A binder for this HPt domain-containing protein from Alphaproteobacteria had to deal with two kinds of chemistry at once. The largely helical site displayed leucine, valine and phenylalanine side chains, which favor burial, close to acidic side chains, which are costly to remove from water without a polar partner.

Target sequence, possibly a single domain of the protein: MHEEVGDEALGEVLELFTSEVDEGLARLAQASSPKAIAAEFHFLKGAALNLGLDEVARLCAQGETGALAGRPSEAERLAITEMFPACCAELRAQWRTRLGQR

Starting minibinder, 93 residues: MYVTVDIVKNKDGEYEATVDIDGEEIPFTEDIRAKRSPKTGNVYFMMEKFDPDTGEPLIAMSAAYDVKEKTYVVQARRGDGPIRTYNATPANQ

Predicted complex (target, then binder):
Amino acid sequence: MHEEVGDEALGEVLELFTSEVDEGLARLAQASSPKAIAAEFHFLKGAALNLGLDEVARLCAQGETGALAGRPSEAERLAITEMFPACCAELRAQWRTRLGQR
Amino acid sequence: MYVTVDIVKNKDGEYEATVDIDGEEIPFTEDIRAKRSPKTGNVYFMMEKFDPDTGEPLIAMSAAYDVKEKTYVVQARRGDGPIRTYNATPANQ
């Protein structure tokens, strides 16, 4: 017997976050206008904050600010494309360890 | 403890939300983002409050609506503190 709702819901939320991050990074890679780029960075910033990934959130804020100023840069996108999925994978591994302690 | 979520679209097509955590109502009135998972159909809302003077996050919150169970899972983080998770129900039946 297990606490279905709590454990399953937490895992589902983490999977949802991971899926949305992957999709958001894909959208950011395809975004060509400064407004679209800023919007995707804004989305990713919120996701990073909710996951406790403060450095990723700071990079997203930088990318958003630059795009809103009409000067989008590839530097922030390239950095978070590597960092964000790696951090999410680490969080999922940590969650699996917590799940095993029940 | 009970947690409820009330998320609606206003006349302008923007979301408004109130999350009630055991009697503490936390309203969000701007920049609520909604995404639907193509895998499950679940709807995920994200919202934040930032300190207007420092730009630091005051609260970051997400509400994931499970279309199968018709319930929410809420994650909330105050400042740089721990993420807390709540099972929640829709405030509107």

All structures and effects on binding described here were computed, not measured. Each candidate carried one mutation in the binder and was compared with the incumbent, the best design up to that point.

## Candidate 1: S37L

S37L was predicted to impair binding. In strand 4 of the binder, the serine had only grazed target L16 and E20, and with leucine the complex could not be modelled with confidence. A larger, nonpolar group may have fitted poorly beside the acidic edge of the site. The starting design remained the incumbent.

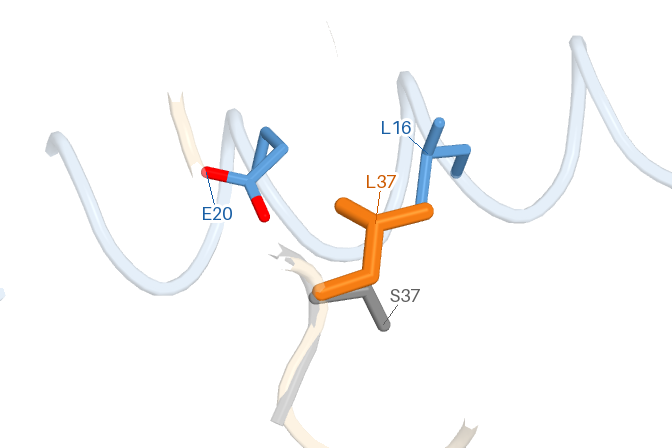
S37L is overlaid on the earlier pose near target L16 and E20, with the old side chain gray, the new one orange and target residues blue. These views use one predicted model apiece and draw its polar contacts as dashes; the text goes by what most predictions agree on, which may be fewer bonds.

## Candidate 2: S37V

The S37V candidate was also expected to be a weaker binder, and it too lacked a reliable pose. Since both valine and leucine fell short, the position seemed to need the small size of serine, its hydroxyl, or both. S37 was kept.

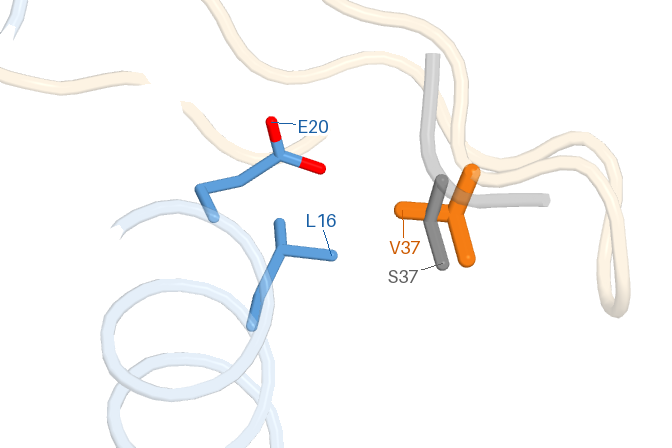
S37V is overlaid on the earlier pose beside target L16 and E20.

## Candidate 3: R33K

R33K left predicted binding about the same. The strand 4 lysine lay against target F43, which the arginine had scarcely reached. Elsewhere, binder V73 lost its contact with target A9, and binder R77 lost its hydrogen bond to the backbone of target L49. Gain and losses may have cancelled, and the mutation was not retained.

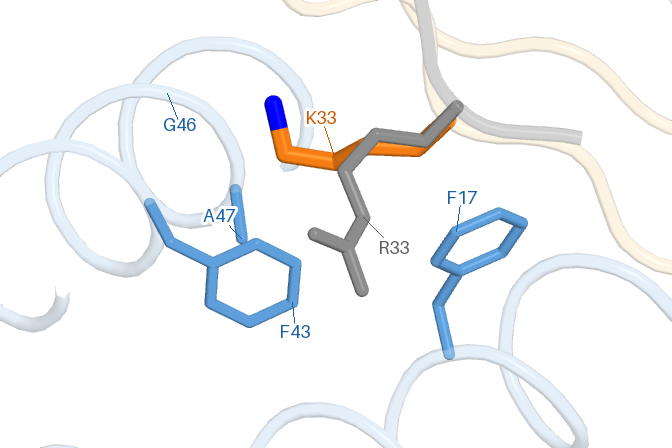
R33K is shown near target F17, F43, G46 and A47, with the old binder overlaid on the new pose.

## Candidate 4: R77L

A weaker binder was expected from R77L. The strand 7 arginine had formed a salt bridge with target D54 and a hydrogen bond to the backbone of target L49. A leucine side chain can do neither, which plausibly explained why no dependable pose emerged. The incumbent kept its arginine.

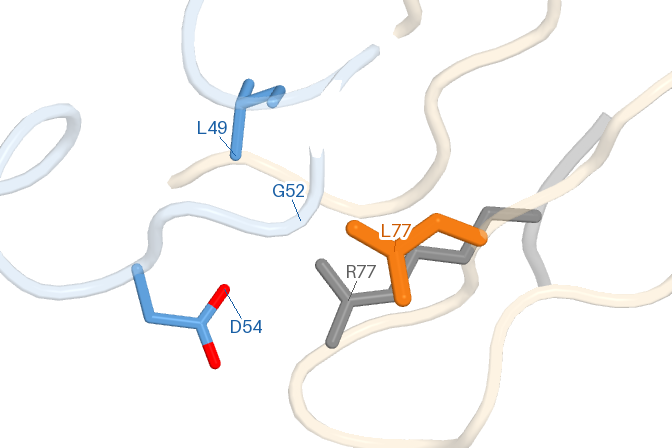
R77L is shown with target L49, G52 and D54.

## Candidate 5: A60G

A60G made little difference to predicted binding. The strand 6 alanine had brushed target L49 and N50, whereas glycine brushed only N50. The pose shifted, adding a salt bridge from binder R33 to target E20, a backbone hydrogen bond from binder G55 to target K45, and contact between binder R77 and target G52. In exchange, binder M46 left target A47, and binder S62 lost its backbone hydrogen bond to target N50. Alanine stayed.

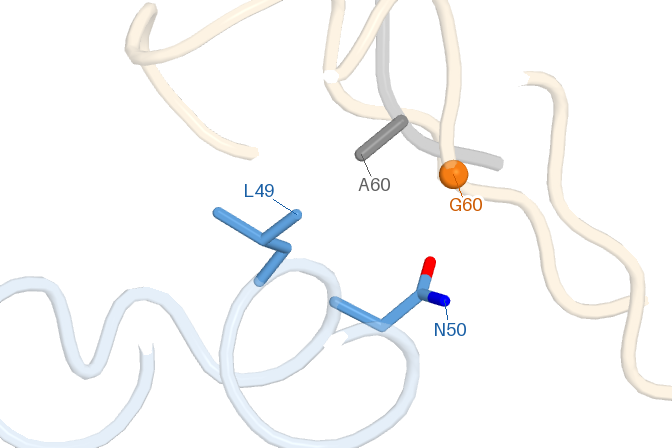
A60G is shown with target L49 and N50.

## Candidate 6: P57T

P57T was predicted neither to improve nor to impair binding appreciably. Threonine in this binder loop rested on target L49, which proline had only skimmed, but binder F50 lost its own contact with that leucine. Binder T40 gained a hydrogen bond to target E12. The exchange appeared roughly even, and the incumbent stood.

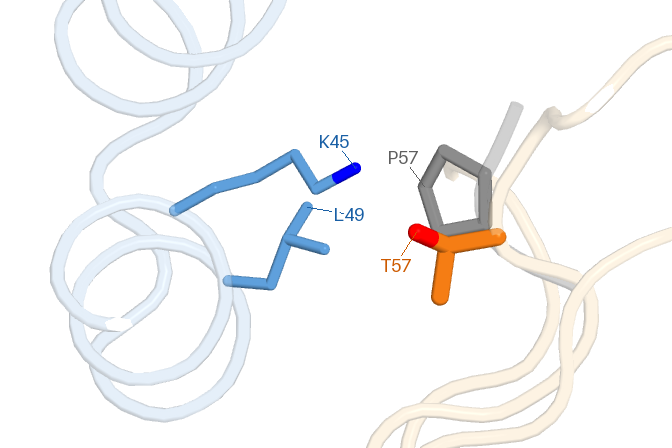
P57T is shown near target K45 and L49, with the old binder overlaid on the new pose.

## Candidate 7: Y44L

Y44L was predicted to improve binding. Both side chains packed from strand 5 against target L16 and F17, but with leucine the pose shifted. Binder S37 and T40 gained hydrogen bonds to target E12, with T40 also packing against it, while binder V73 lost contact with target A9. The smaller side chain may have let the binder settle toward the glutamate while still covering the nonpolar patch. This candidate became the incumbent.

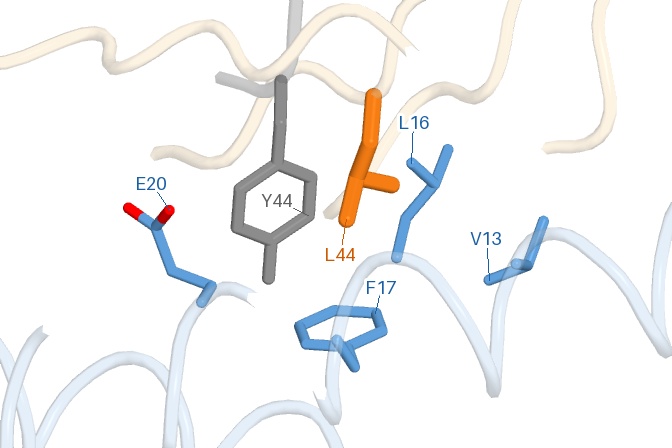
Y44L is shown with target V13, L16, F17 and E20.

## Candidate 8: L44E

With L44E, the design was expected to be a far weaker binder. Leucine had covered target L16 and F17, whereas the glutamate variant could not be placed reliably. The likely cause was the cost of stripping water from a carboxylate against a hydrocarbon surface. The mutation was dropped.

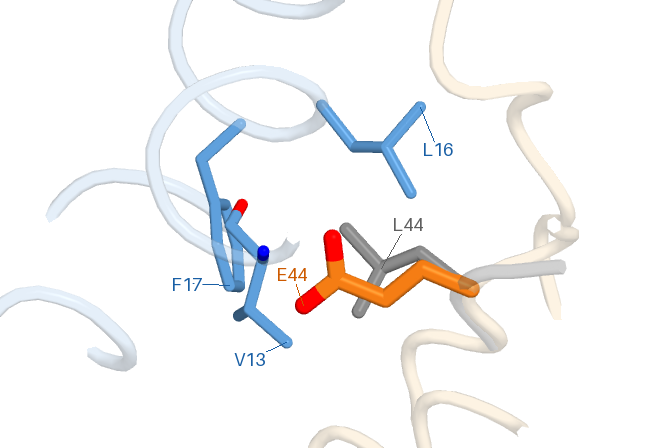
L44E is overlaid on the earlier pose beside target V13, L16 and F17.

## Candidate 9: L44R

L44R was likewise predicted to impair binding severely. The packing against target L16 and F17 again gave way to an uncertain pose. Both signs of charge had now fared badly, suggesting that this patch resisted buried charge in general. Leucine stayed.

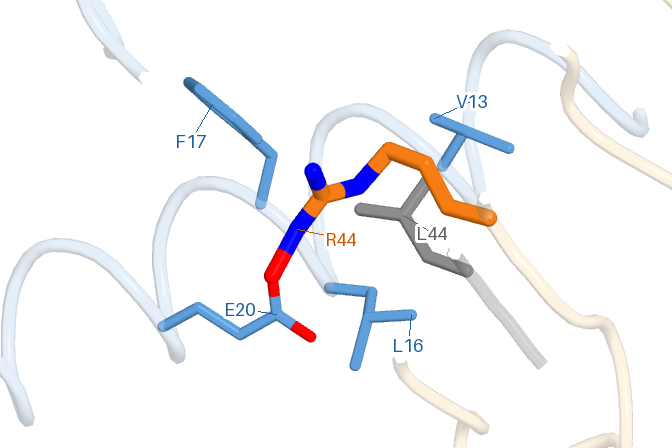
L44R is shown with target V13, L16, F17 and E20.

## Candidate 10: L44V

Predicted binding was essentially unchanged by L44V. Valine preserved the contacts with target L16 and F17 and added target V13, while binder Q75 came to rest on target L10. Taken together, the variants at position 44 pointed to a preference for a compact aliphatic side chain, with some freedom in shape. The incumbent retained L44.

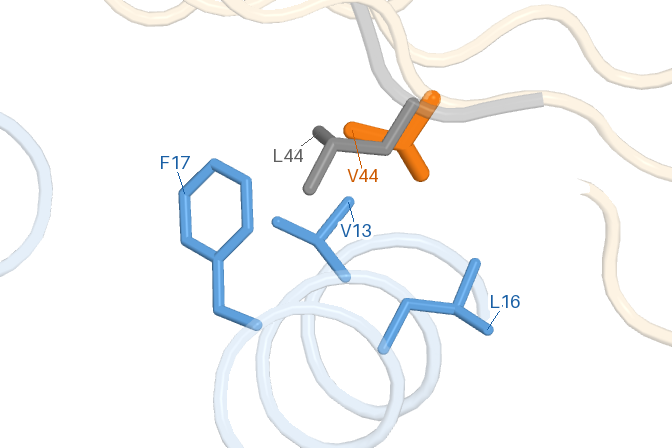
L44V is shown with target V13, L16 and F17.

## Candidate 11: M1S

The M1S candidate was expected to be a stronger binder. Neither methionine nor serine at the binder's N terminus made a persistent contact with the target, so the contacts did not explain the result. M1S was carried forward alongside Y44L.

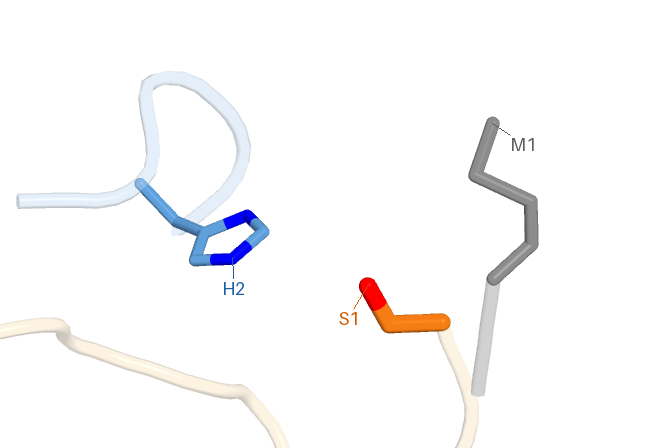
The binder's M1S mutation is shown with target H2.

## Candidate 12: T85V

T85V was predicted to impair binding. The strand 8 threonine had lain against target M1, whereas valine lay against target V5. Binder V73 gained contact with target V13, and binder Q75 bonded to the backbone of target N50. However, the hydrogen bond from binder K35 to target S19 disappeared, as did the packing of binder T40 against target E12. Swapping a hydroxyl for a methyl group may thus have disturbed the fit some distance away. Threonine was kept.

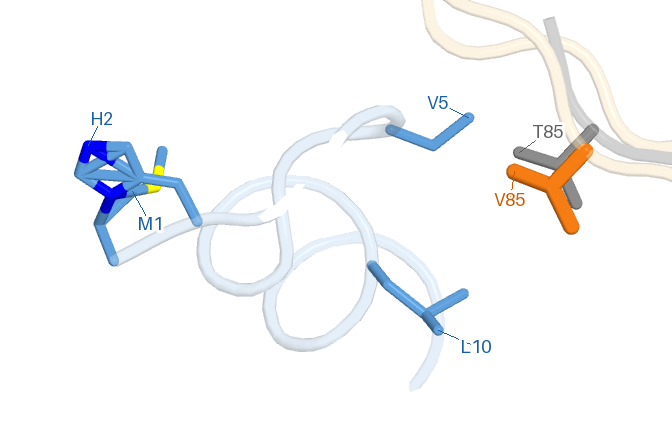
T85V is shown with target M1, H2, V5 and L10.

## Candidate 13: M47S

M47S was expected to give a weaker binder. Either residue in strand 5 made only marginal contact with target N50. Binder M61 nevertheless lost its backbone hydrogen bond to that asparagine, and binder A60 and T40 lost their packing against target L49 and E12, respectively. A new hydrogen bond from binder N87 to the backbone of target E4 apparently did not compensate. Methionine, which may have supported the binder's own fold, remained.

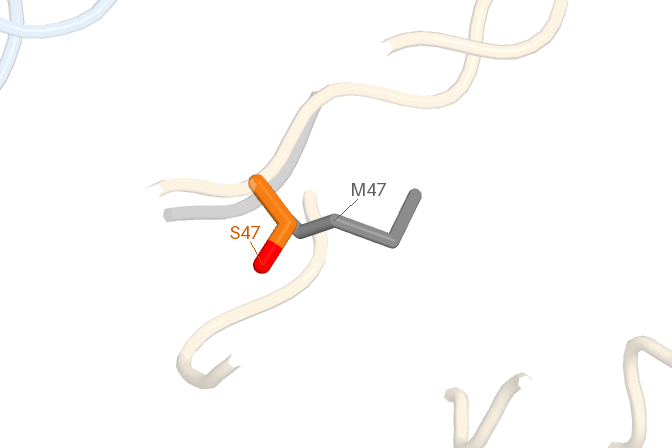
M47S is shown with no target residue near enough to be drawn.

## Candidate 14: K35R

K35R had little effect on predicted binding. From strand 4, lysine had hydrogen-bonded to target S19, packed against E20 and formed a salt bridge with E23. Arginine paired with both glutamates and packed against target L16, S19 and E20, but lacked the hydrogen bond to S19. Either long, positive side chain seemed to suit this acidic stretch, and lysine was retained.

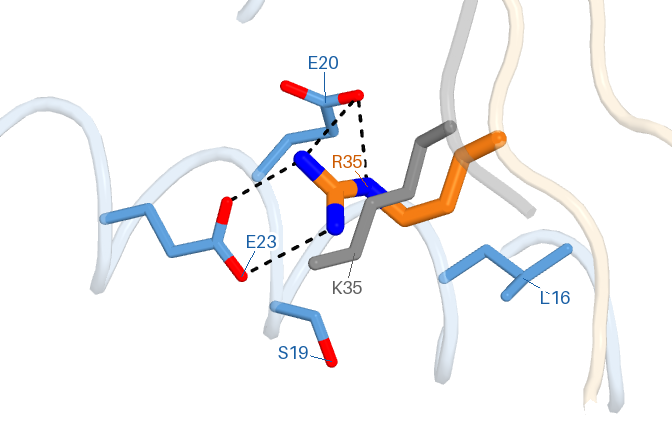
K35R is shown with target L16, S19, E20 and E23.

## Candidate 15: P57W

A much weaker binder was expected from P57W. Tryptophan contacted target L49, as proline did in the incumbent, but binder F50 lost its hold on L49 and binder E48 lost its hydrogen bond to target N50. Because threonine had been tolerated here earlier, excess bulk was a likelier cause than the removal of proline. The mutation was discarded.

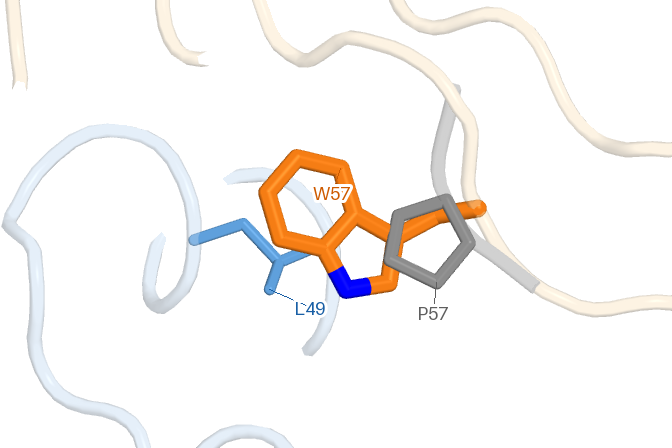
P57W is shown with target L49.

## Candidate 16: D80L

D80L was predicted to improve binding. The aspartate in this binder loop had no lasting target contact, and leucine only grazed target L49 and D54. Such light contact explained little, although removing a negative charge near target D54 may have helped. The mutation joined the incumbent.

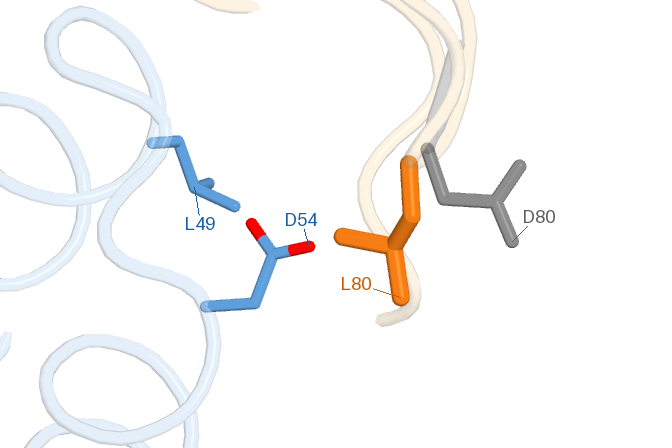
D80L is shown with target L49 and D54.

## Candidate 17: A64F

With A64F, the design was expected to be a stronger binder. The strand 6 alanine had hardly reached target V13, whereas phenylalanine spread across target A9, E12, V13 and L16. Binder K35 also gained contact with target L16, and binder A60 with target N50. The ring probably filled space along the helix that a methyl group had left empty. A64F was carried forward.

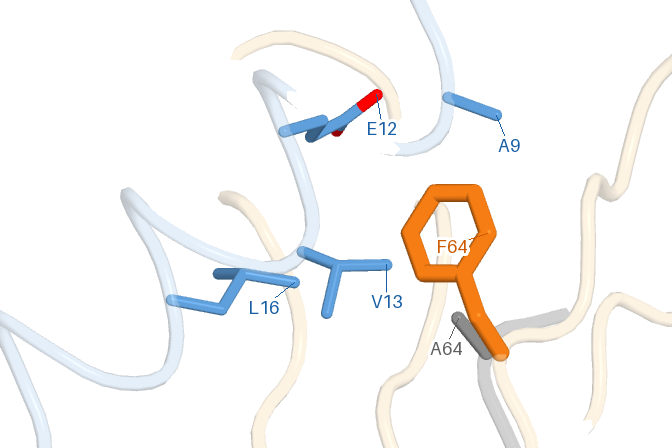
A64F is shown with target A9, E12, V13 and L16.

## The final design

The best design combined M1S, Y44L, A64F and D80L. Its interface was modelled with confidence, and it was expected to be a far stronger binder than the starting design.

Final sequence: SYVTVDIVKNKDGEYEATVDIDGEEIPFTEDIRAKRSPKTGNVLFMMEKFDPDTGEPLIAMSAFYDVKEKTYVVQARRGLGPIRTYNATPANQ

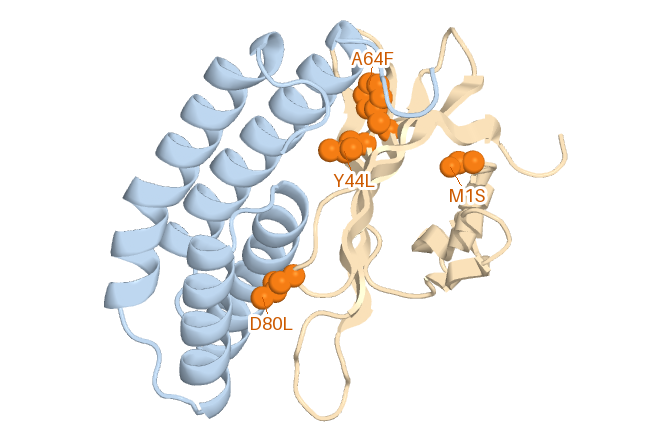
The final complex is shown with the target pale blue, the binder pale orange and side chains that differ from the start as orange spheres.

## What the target wanted

The predictions favored nonpolar cover for target V13, L16 and F17, supplied by a compact aliphatic residue at binder position 44 and an aromatic ring at 64. In the final model, binder M46 and F50 extended this cover to target F43 and L49, respectively, although neither position was varied.

Around that core, the predictions favored polar partners. Binder S37, T40 and N42 hydrogen-bonded to target E12, lysine or arginine at 35 met target E23, and arginine at 77 paired with target D54. Target N50 was held by binder E48 and the backbones of binder M61 and S62. Elsewhere in the binder, the preferred residues were methionine at 47, leucine at 80, threonine at 85 and, for no evident reason, serine at 1.

The choices predicted to be most damaging were a charge of either sign at binder position 44 and the bulk of tryptophan at 57. Nonpolar replacements for binder S37, R77 or T85, and shortening binder M47 to serine, were also disfavored.